Interviewer: The target is an RNA polymerase sigma-70 region 2 domain-containing protein from Spirochaetota, possibly just one domain of it: METSVMFILMAIIGWSNDDFEKLKNGDTAMLEKLYIDYKSNIFRFIFLKTRGNKELAEDIFSETFHSALSSVGTLKNNTNIRSWLIKIAHRRYIDFVRKNIRDEKINNMLIMTHTEYQEDTSPGIVIEQEKELAFNCAMENLKDMYKQVLTLKYIEKKSVLEISTIIMKNERETEGLLYRARNTLKKEIKSIMER

The starting binder is a nanobody: QVQLVESGGGLVQAEGSLRLSCLVSGDPFFVFSIGWYRQAPGKQREFVARIILDIKISYADSVRGRFTISKDNSKKTLYLQMGSLQPEDTAVYYCRLAPLGDYWGQGTQVTVSS

In silico complex, binder last:
């Protein structure tokens, strides 16, 4: 399964429409979930962007999550949370660069060493690999019908009507299968991660 | 190193009050969430109260109106004022801090007698 499709499916099964509505309304459990799910990934992005300048990365990280808190009300149900947080972080980074262009020390560092993104094995990357392994294992454990409807919906991007025609069921039955498939995948991933 | 030390637990009569403290030592650069959880014997750890970014406070339904979370940044201390205590509030209470890491205290026992 493609890595990008895995992230889309994990985002969908990890964040229900109800979870999104709660998050948009400032529910503190969902705010904490947002932070826990994304903190390591976002910090790694910022740390690499700042070329390992830990103090600058920490400042941008803090501003990123303050900005996220104040703007959660603008989220749409189909928002890719990771991309949204990356956009905020990038904006905070640009703001710091502009603010500190007169700071000769910081400016020289930023000009001299714009490092391209490099793979590393930070704790955030290790956690992502564990999630990827659990996702792949859970998908392999699903019934063929569950794998099929998830693939048609999220990989091939078929409508519920199109899926219902392919699997020879009505739309209500198809929605039920999608619901059960998503929930079963979520339970399998949770079970594997908790071992 | 970031460390959390809870204190203020003990034995109290029903309808009594206790104030729990959690001293944060070390130097976390950013704290998104700080709060209290509890675990009764044979049960899973459950949420009690939390503060998000010094802005949003929330409580579990079972403690709303009876417990108050607060903090004193100058003392690096989180508090849980517990009033109208009932036997079902008996548990080990844990302080949790969510900077980039995720830190828990060792817990403090609260026992509410009938």
């Amino acid at each position: 399964m493609e890595t990008s499709v895995m992230f889309i499916l994990m985002a969908i099964i990890g964040w229900s429409n109800d979870d999104f509505e709660k998050l948009k309304n400032g529910d503190t459990a969902m705010l904490e979930k947002l932070y826990i799910d994304y903190k390591s990934n976002i910090f790694r992005f910022i740390f690499l962007k700042t070329r390992g300048n830990k103090e600058l990365a920490e400042d941008i990280f803090s501003e990123t999550f303050h900005s996220a808190l104040s703007s959660v009300g603008t989220l749409k149900n189909n928002t890719n949370i990771r991309s949204w947080l990356i956009k905020i972080a990038h904006r905070r980074y640009i703001d710091f660069v502009r603010k500190n262009i007169r700071d000769e020390k910081i400016n020289n560092m930023l000009i001299m060493t714009h490092t391209e993104y490099q793979e590393d094995t930070s704790p955030g990357i290790v956690i992502e690999q564990e999630k990827e392994l659990a996702f792949n294992c859970a998908m392999e454990n699903l019934k063929d019908m569950y794998k099929q409807v998830l693939t048609l919906k999220y990989i091939e991007k078929k409508s519920v009507l199109e899926i219902s025609t392919i699997i020879m069921k009505n739309e209500r039955e198809t929605e039920g299968l999608l619901y059960r498939a998503r929930n079963t995948l979520k339970k399998e991933i949770k079970s594997i991660m908790e071992r | 190193q970031v460390q959390l030390v809870e204190s203020g637990g003990g034995l109290v009569q029903a309808e009594g009050s206790l104030r729990l403290s959690c001293l944060v030592s070390g130097d976390p650069f950013f704290v998104f969430s700080i709060g209290w959880y509890r675990q009764a014997p044979g049960k899973q750890r459950e949420f009690v109260a939390r503060i998000i970014l010094d802005i949003k406070i929330s409580y579990a339904d079972s403690v709303r109106g009876r417990f108050t979370i607060s903090k004193d940044n100058s003392k690096k201390t989180l508090y849980l004022q517990m009033g109208s205590l009932q036997p079902e509030d008996t548990a080990v209470y844990y302080c949790r801090l969510a900077p980039l890491g995720d830190y828990w205290g060792q817990g403090t026992q609260v026992t509410v007698s009938s």

Where do they meet?

Designer: On a mostly helical target surface, from G26 to F43 and from E58 to L69. Numbering runs sequentially along each chain, not by an antibody scheme. The binder's CDR1 loop lays phenylalanines against target Y35, F61 and F65, CDR2 covers T28, H66 and L69, and the CDR3 backbone hydrogen-bonds to Y35 and K39. Binder R50 and R96 form salt bridges with target E32. All structures and outcomes here are model predictions, so experiments might show something different.

Interviewer: Each step starts from the reference, the best design so far. How do L to N at position 53 and K to Y at position 56 alter recognition of the target?

Designer: Predicted recognition worsens sharply. In CDR2, N53 stays against target L69 but trades leucine's packing on H66 for a hydrogen bond. Y56 keeps lysine's contact with target L31 while losing G26 and T28. The new bond may not repay the lost packing, though either replacement could be responsible.

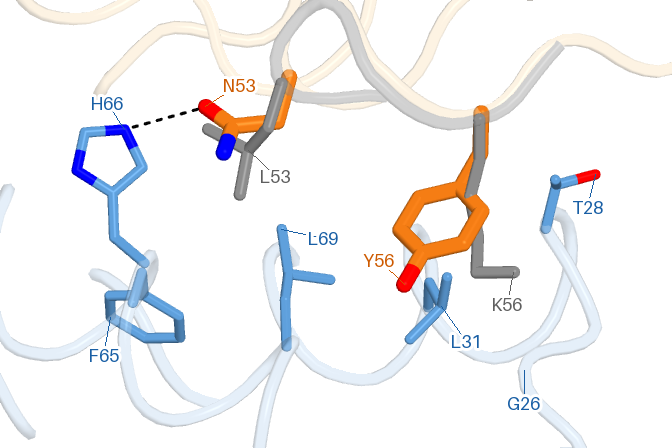
L to N at position 53 and K to Y at position 56, with old side chains gray, new ones orange, and target residues including T28, H66 and L69 blue. Throughout, dashed lines are the polar contacts of just the one model drawn; some don't hold up in repeat predictions, and the text doesn't count them.

Interviewer: Is it true that P to S at position 99 and L to F at position 100 would leave binding unaffected?

Designer: No, predicted binding rises greatly, and this becomes the reference. Both CDR3 positions keep their backbone hydrogen bonds, to target Y35 and K39 respectively, although binder G101 loses its bond to K39. Like leucine, F100 rests against target F43 and F61. A ring may suit those aromatic neighbours better, and serine may relax the loop, but their contributions can't be separated.

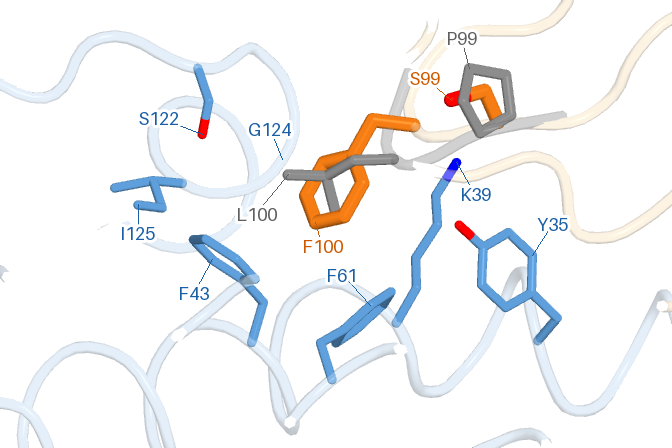
P to S at position 99 and L to F at position 100, with target Y35, K39, F43 and F61.

Interviewer: Suppose I to Y at position 52 and K to S at position 56 were introduced. What would happen?

Designer: Binding would probably weaken severely. In the reference, both CDR2 residues lean on target T28, and K56 also reaches G26. The variant can't be placed reliably on the target, so there are no new contacts to explain the loss.

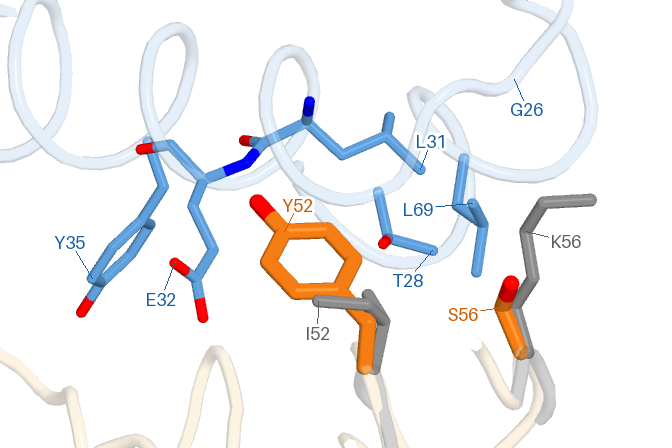
I to Y at position 52 and K to S at position 56, overlaid on the reference pose, with target G26, T28 and L31.

Interviewer: What's the verdict on L to Y at position 53?

Designer: Strongly unfavorable: much weaker predicted binding. Tyrosine retains leucine's contacts with target H66 and L69, adds F65 and hydrogen-bonds to S62. Those gains don't explain the result. Perhaps fitting a large ring and its hydroxyl against this helix costs more than it returns.

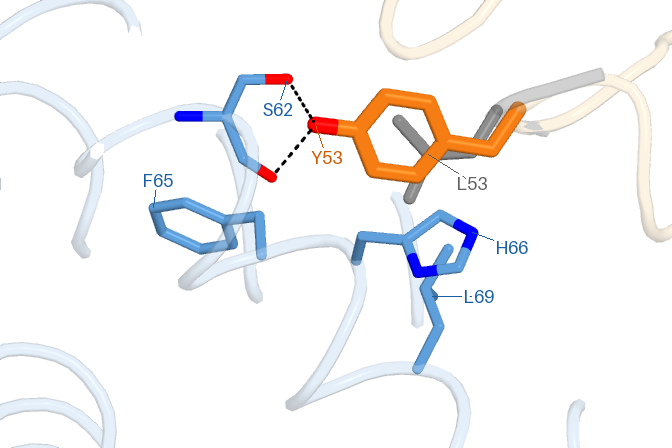
L to Y at position 53, with target S62, F65, H66 and L69.

Interviewer: How does F to G at position 29 alter recognition?

Designer: Predicted recognition is about the same, so the reference stays. F29 in CDR1 lies against target E58 and F61, whereas glycine makes no lasting contact. Losing a whole ring so cheaply suggests that its packing contributes little.

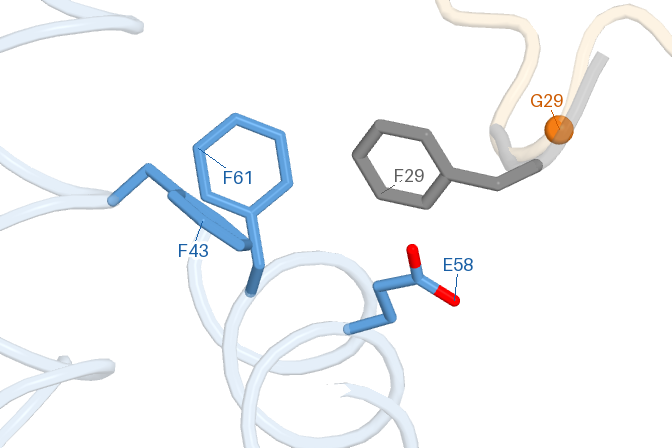
F to G at position 29, with target F43, E58 and F61.

Interviewer: Would L to I at position 53 and F to Y at position 100 leave binding unaffected?

Designer: No, binding is predicted to drop. I53 touches target H66 and L69, just as leucine does. Y100 keeps target F43 and gains S40 and a backbone bond to Y35, but loses F61. Its hydroxyl may draw the ring off that nonpolar partner, though isoleucine's different branching could also matter.

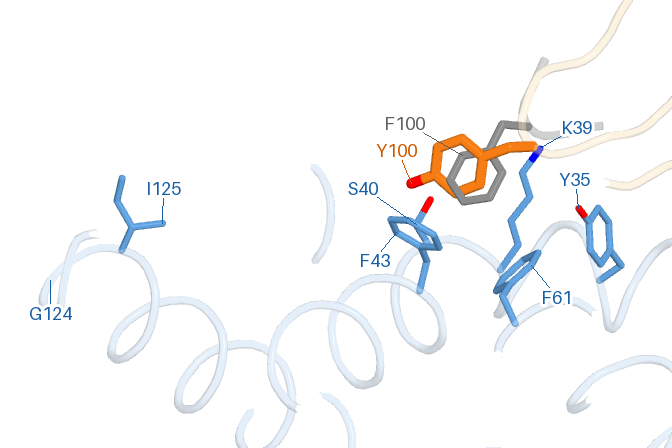
F to Y at position 100, with target Y35, S40, F43 and F61.

Interviewer: Suppose the binder had S to G at position 33 and I to F at position 55. What then?

Designer: It would probably bind far more weakly. S33 in CDR1 hydrogen-bonds to target E32, and I55 in CDR2 rests on target L69. Neither replacement holds a stable contact. Glycine has no hydroxyl to offer the carboxylate, and the ring may not fit where isoleucine does. Either loss could be the cause.

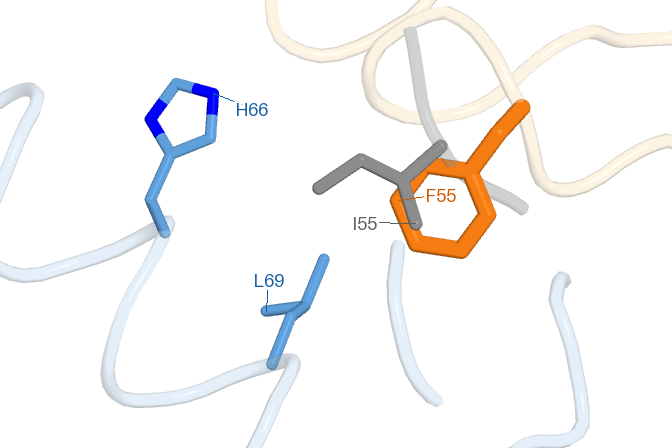
I to F at position 55, with target H66 and L69.

Interviewer: What's the verdict on F to L at position 29 with F to P at position 32?

Designer: Unfavorable, with a large predicted loss. In CDR1, L29 loses target F61 and only grazes E58. F32 nestles among target L31, E32, Y35 and F65, of which proline keeps only Y35. Since position 29 tolerates even glycine, proline is the likelier cause, removing broad packing and constraining the backbone.

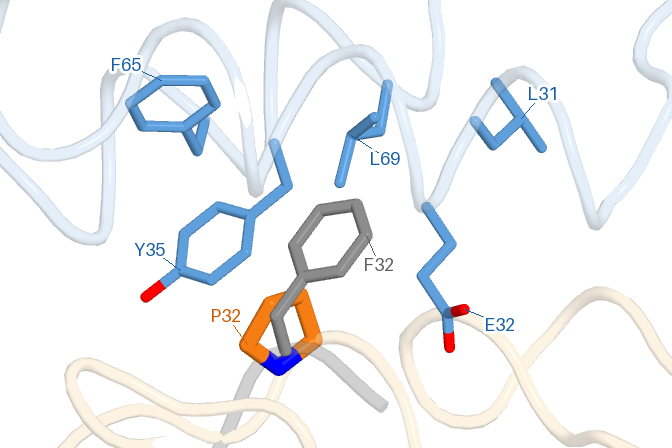
F to P at position 32, with target L31, E32, Y35 and F65.

Interviewer: How does S to H at position 58 change recognition?

Designer: Modelled recognition worsens. Both side chains at this CDR2 position touch and hydrogen-bond to target T28, so the contacts offer no explanation. The bulkier histidine may simply fit less comfortably.

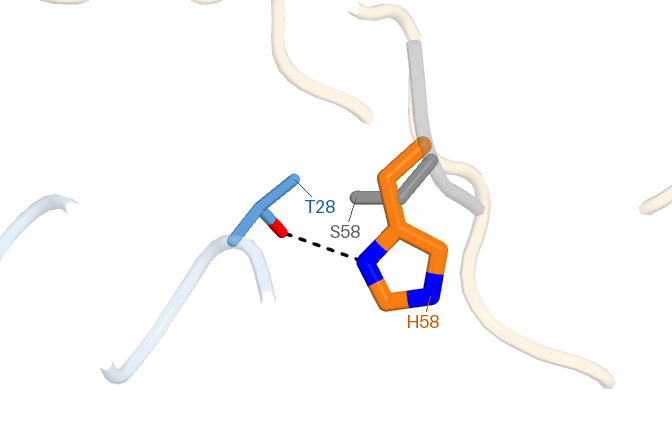
S to H at position 58, with target T28.

Interviewer: Is it true that F to Q at position 29 would leave binding unaffected?

Designer: Yes, essentially unaffected in the prediction, and the reference stands. Glutamine gives up the ring's packing against target E58 and F61 and merely brushes K54 and E58. This position apparently needn't be hydrophobic.

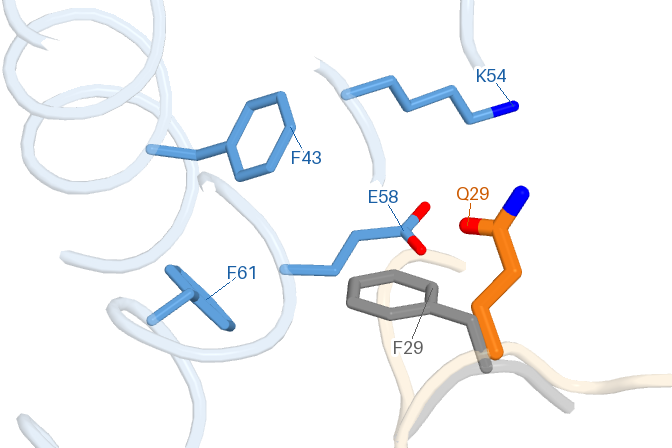
F to Q at position 29, with target K54, E58 and F61.

Interviewer: Suppose it were F to S at position 29. What would happen?

Designer: Little change is expected, so F29 stays. Serine has no persistent contact with target E58, F61 or anything else. As with glycine and glutamine, the rest of the interface seems to manage without the ring.

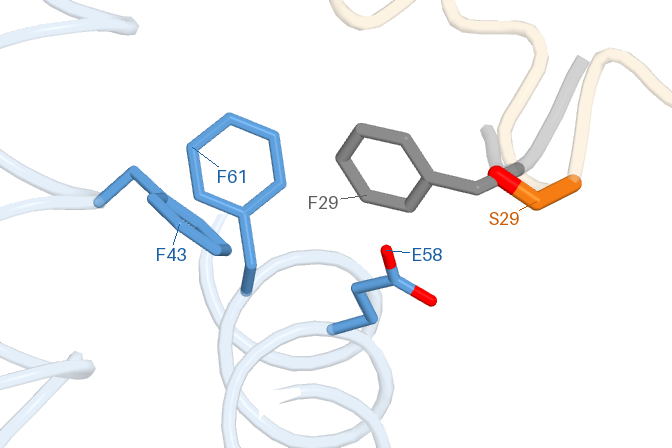
F to S at position 29, with target F43, E58 and F61.

Interviewer: What's the verdict on R to K at position 50 and I to V at position 55?

Designer: Unfavorable: far weaker predicted binding. In CDR2, lysine preserves the salt bridge to target E32 but loses arginine's hydrogen bond to T28 and its packing against both. The shorter V55 hardly reaches target L69. Binder S33 also loses its bond to E32, and binder F32 leaves target F65. Arginine's broad guanidinium group may do more than supply charge, though valine could share the blame.

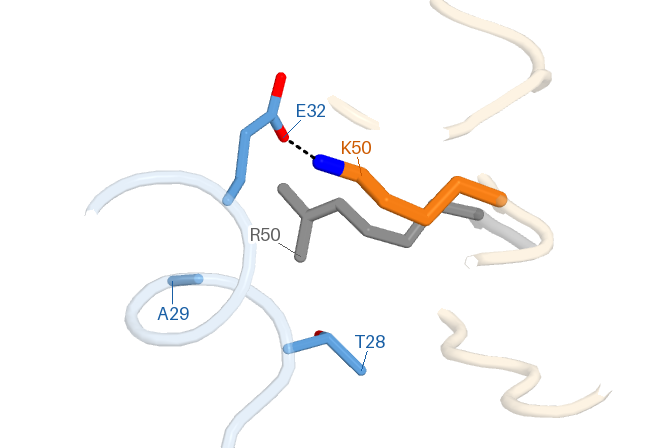
R to K at position 50, with target T28, A29 and E32.

Interviewer: How do S to R at position 99 and F to Y at position 100 alter recognition?

Designer: It is predicted to worsen greatly. The backbone bonds to target Y35 and K39 survive, but Y100 again exchanges target F61 for S40. That recurring pattern suggests phenylalanine suits the patch better, although tyrosine isn't isolated in either step. R99 adds bulk and charge without finding a new partner.

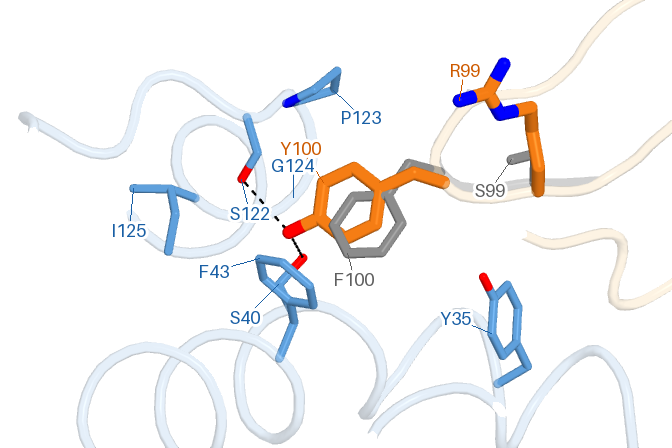
S to R at position 99 and F to Y at position 100, with target Y35, S40 and F43.

Interviewer: Would A to L at position 98 leave binding unaffected?

Designer: No, predicted binding rises, and L98 joins S99 and F100 in the reference. Alanine at this CDR3 position only skims target Y35, while leucine settles against E32, Y35 and I36. The longer nonpolar side chain plausibly covers helix surface that a methyl group can't reach. Binder F100 also gains packing against target K39.

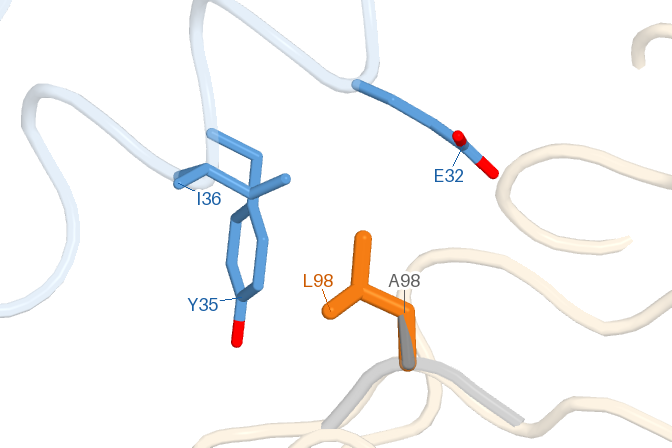
A to L at position 98, with target E32, Y35 and I36.

Interviewer: Suppose L to G at position 98 and S to T at position 99 were introduced. What would follow?

Designer: Binding would probably weaken. T99 keeps the backbone bond to target Y35, but G98 gives up E32 and I36 and scarcely meets Y35. Binder F32, S33 and R50 also lose packing against target E32. This fits a useful role for leucine, although threonine may contribute to the drop.

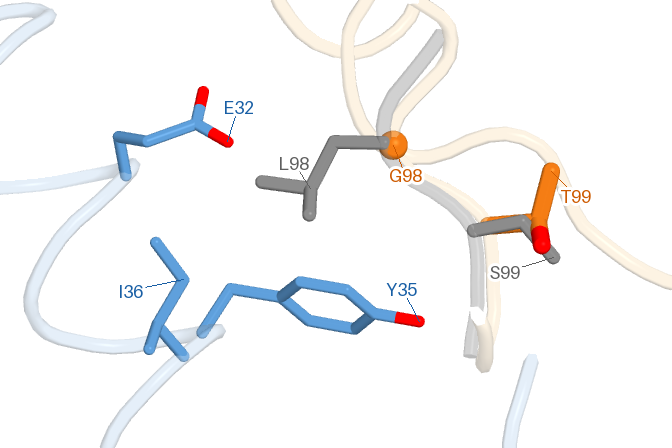
L to G at position 98 and S to T at position 99, with target E32, Y35 and I36.

Interviewer: What's the verdict on K to L at position 56 with S to G at position 58?

Designer: Indifferent: no real predicted change, so neither is kept. L56 contacts target L69 in place of G26 and T28, while G58 loses serine's hydrogen bond and most of its contact with T28. Either those CDR2 contacts are dispensable, or the new hydrophobic one offsets their loss.

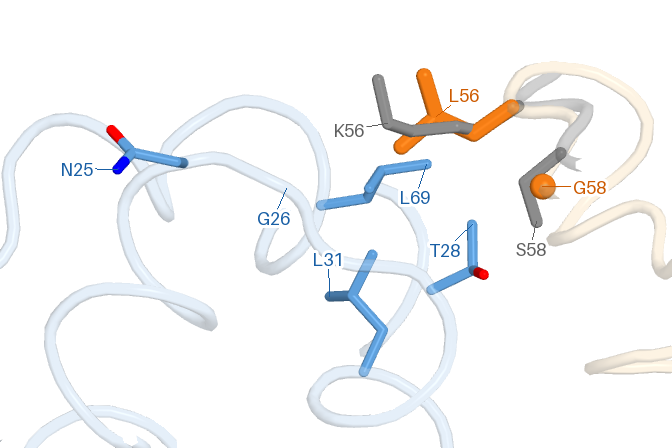
K to L at position 56 and S to G at position 58, with target G26, T28 and L69.

Interviewer: How do S to R at position 33 and F to P at position 100 alter recognition?

Designer: Predicted recognition is far worse, and no trustworthy binding arrangement emerges. In the reference, S33 bonds to target E32, while F100 lies against target F43 and F61 and bonds through its backbone to Y35 and K39. Arginine may be too large despite its complementary charge, and proline lacks both an aromatic ring and a backbone NH, but these are only inferences.

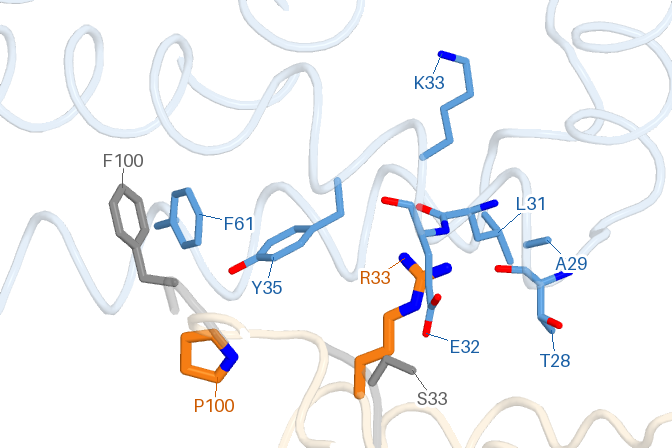
S to R at position 33 and F to P at position 100, overlaid on the reference pose, with target E32, Y35 and F61.

Interviewer: Which design comes out best overall?

Designer: The one with A to L at position 98, P to S at position 99 and L to F at position 100. It is predicted to bind far better than the start, with a confidently modelled interface: QVQLVESGGGLVQAEGSLRLSCLVSGDPFFVFSIGWYRQAPGKQREFVARIILDIKISYADSVRGRFTISKDNSKKTLYLQMGSLQPEDTAVYYCRLLSFGDYWGQGTQVTVSS

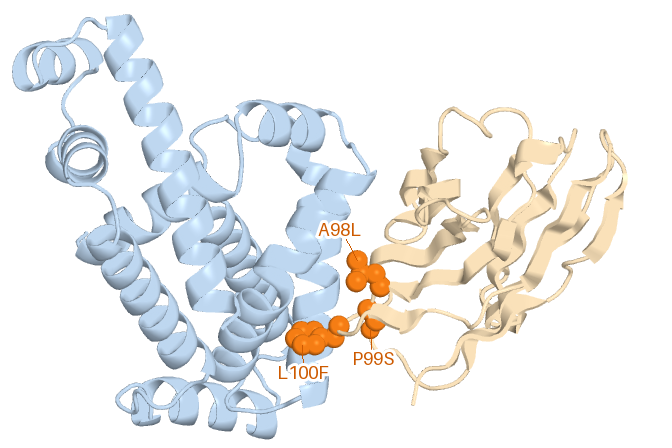
The final complex, with the target pale blue, the binder pale orange and side chains that differ from the start as orange spheres.

Interviewer: So what does this target want from a binder?

Designer: The predictions favor hydrophobic packing around a polar anchor at target E32. In CDR3, that means leucine at 98 against target Y35 and I36, and phenylalanine at 100 against target F43 and F61, paired with serine at 99. They favor keeping binder S33, R50 and R96 around E32, aromatic F32 against target Y35 and F65, and aliphatic L53 and I55 on target L69. Much of that rests on paired replacements, and R96 on contacts alone.

Binder position 29 is permissive, and 56 and 58 tolerate leucine and glycine together. The predictions disfavor tyrosine at 53 and histidine at 58 and, less certainly, tyrosine at 52 or 100 and proline at 32 or 100. Extra contacts or a conserved charge don't guarantee that predicted binding holds.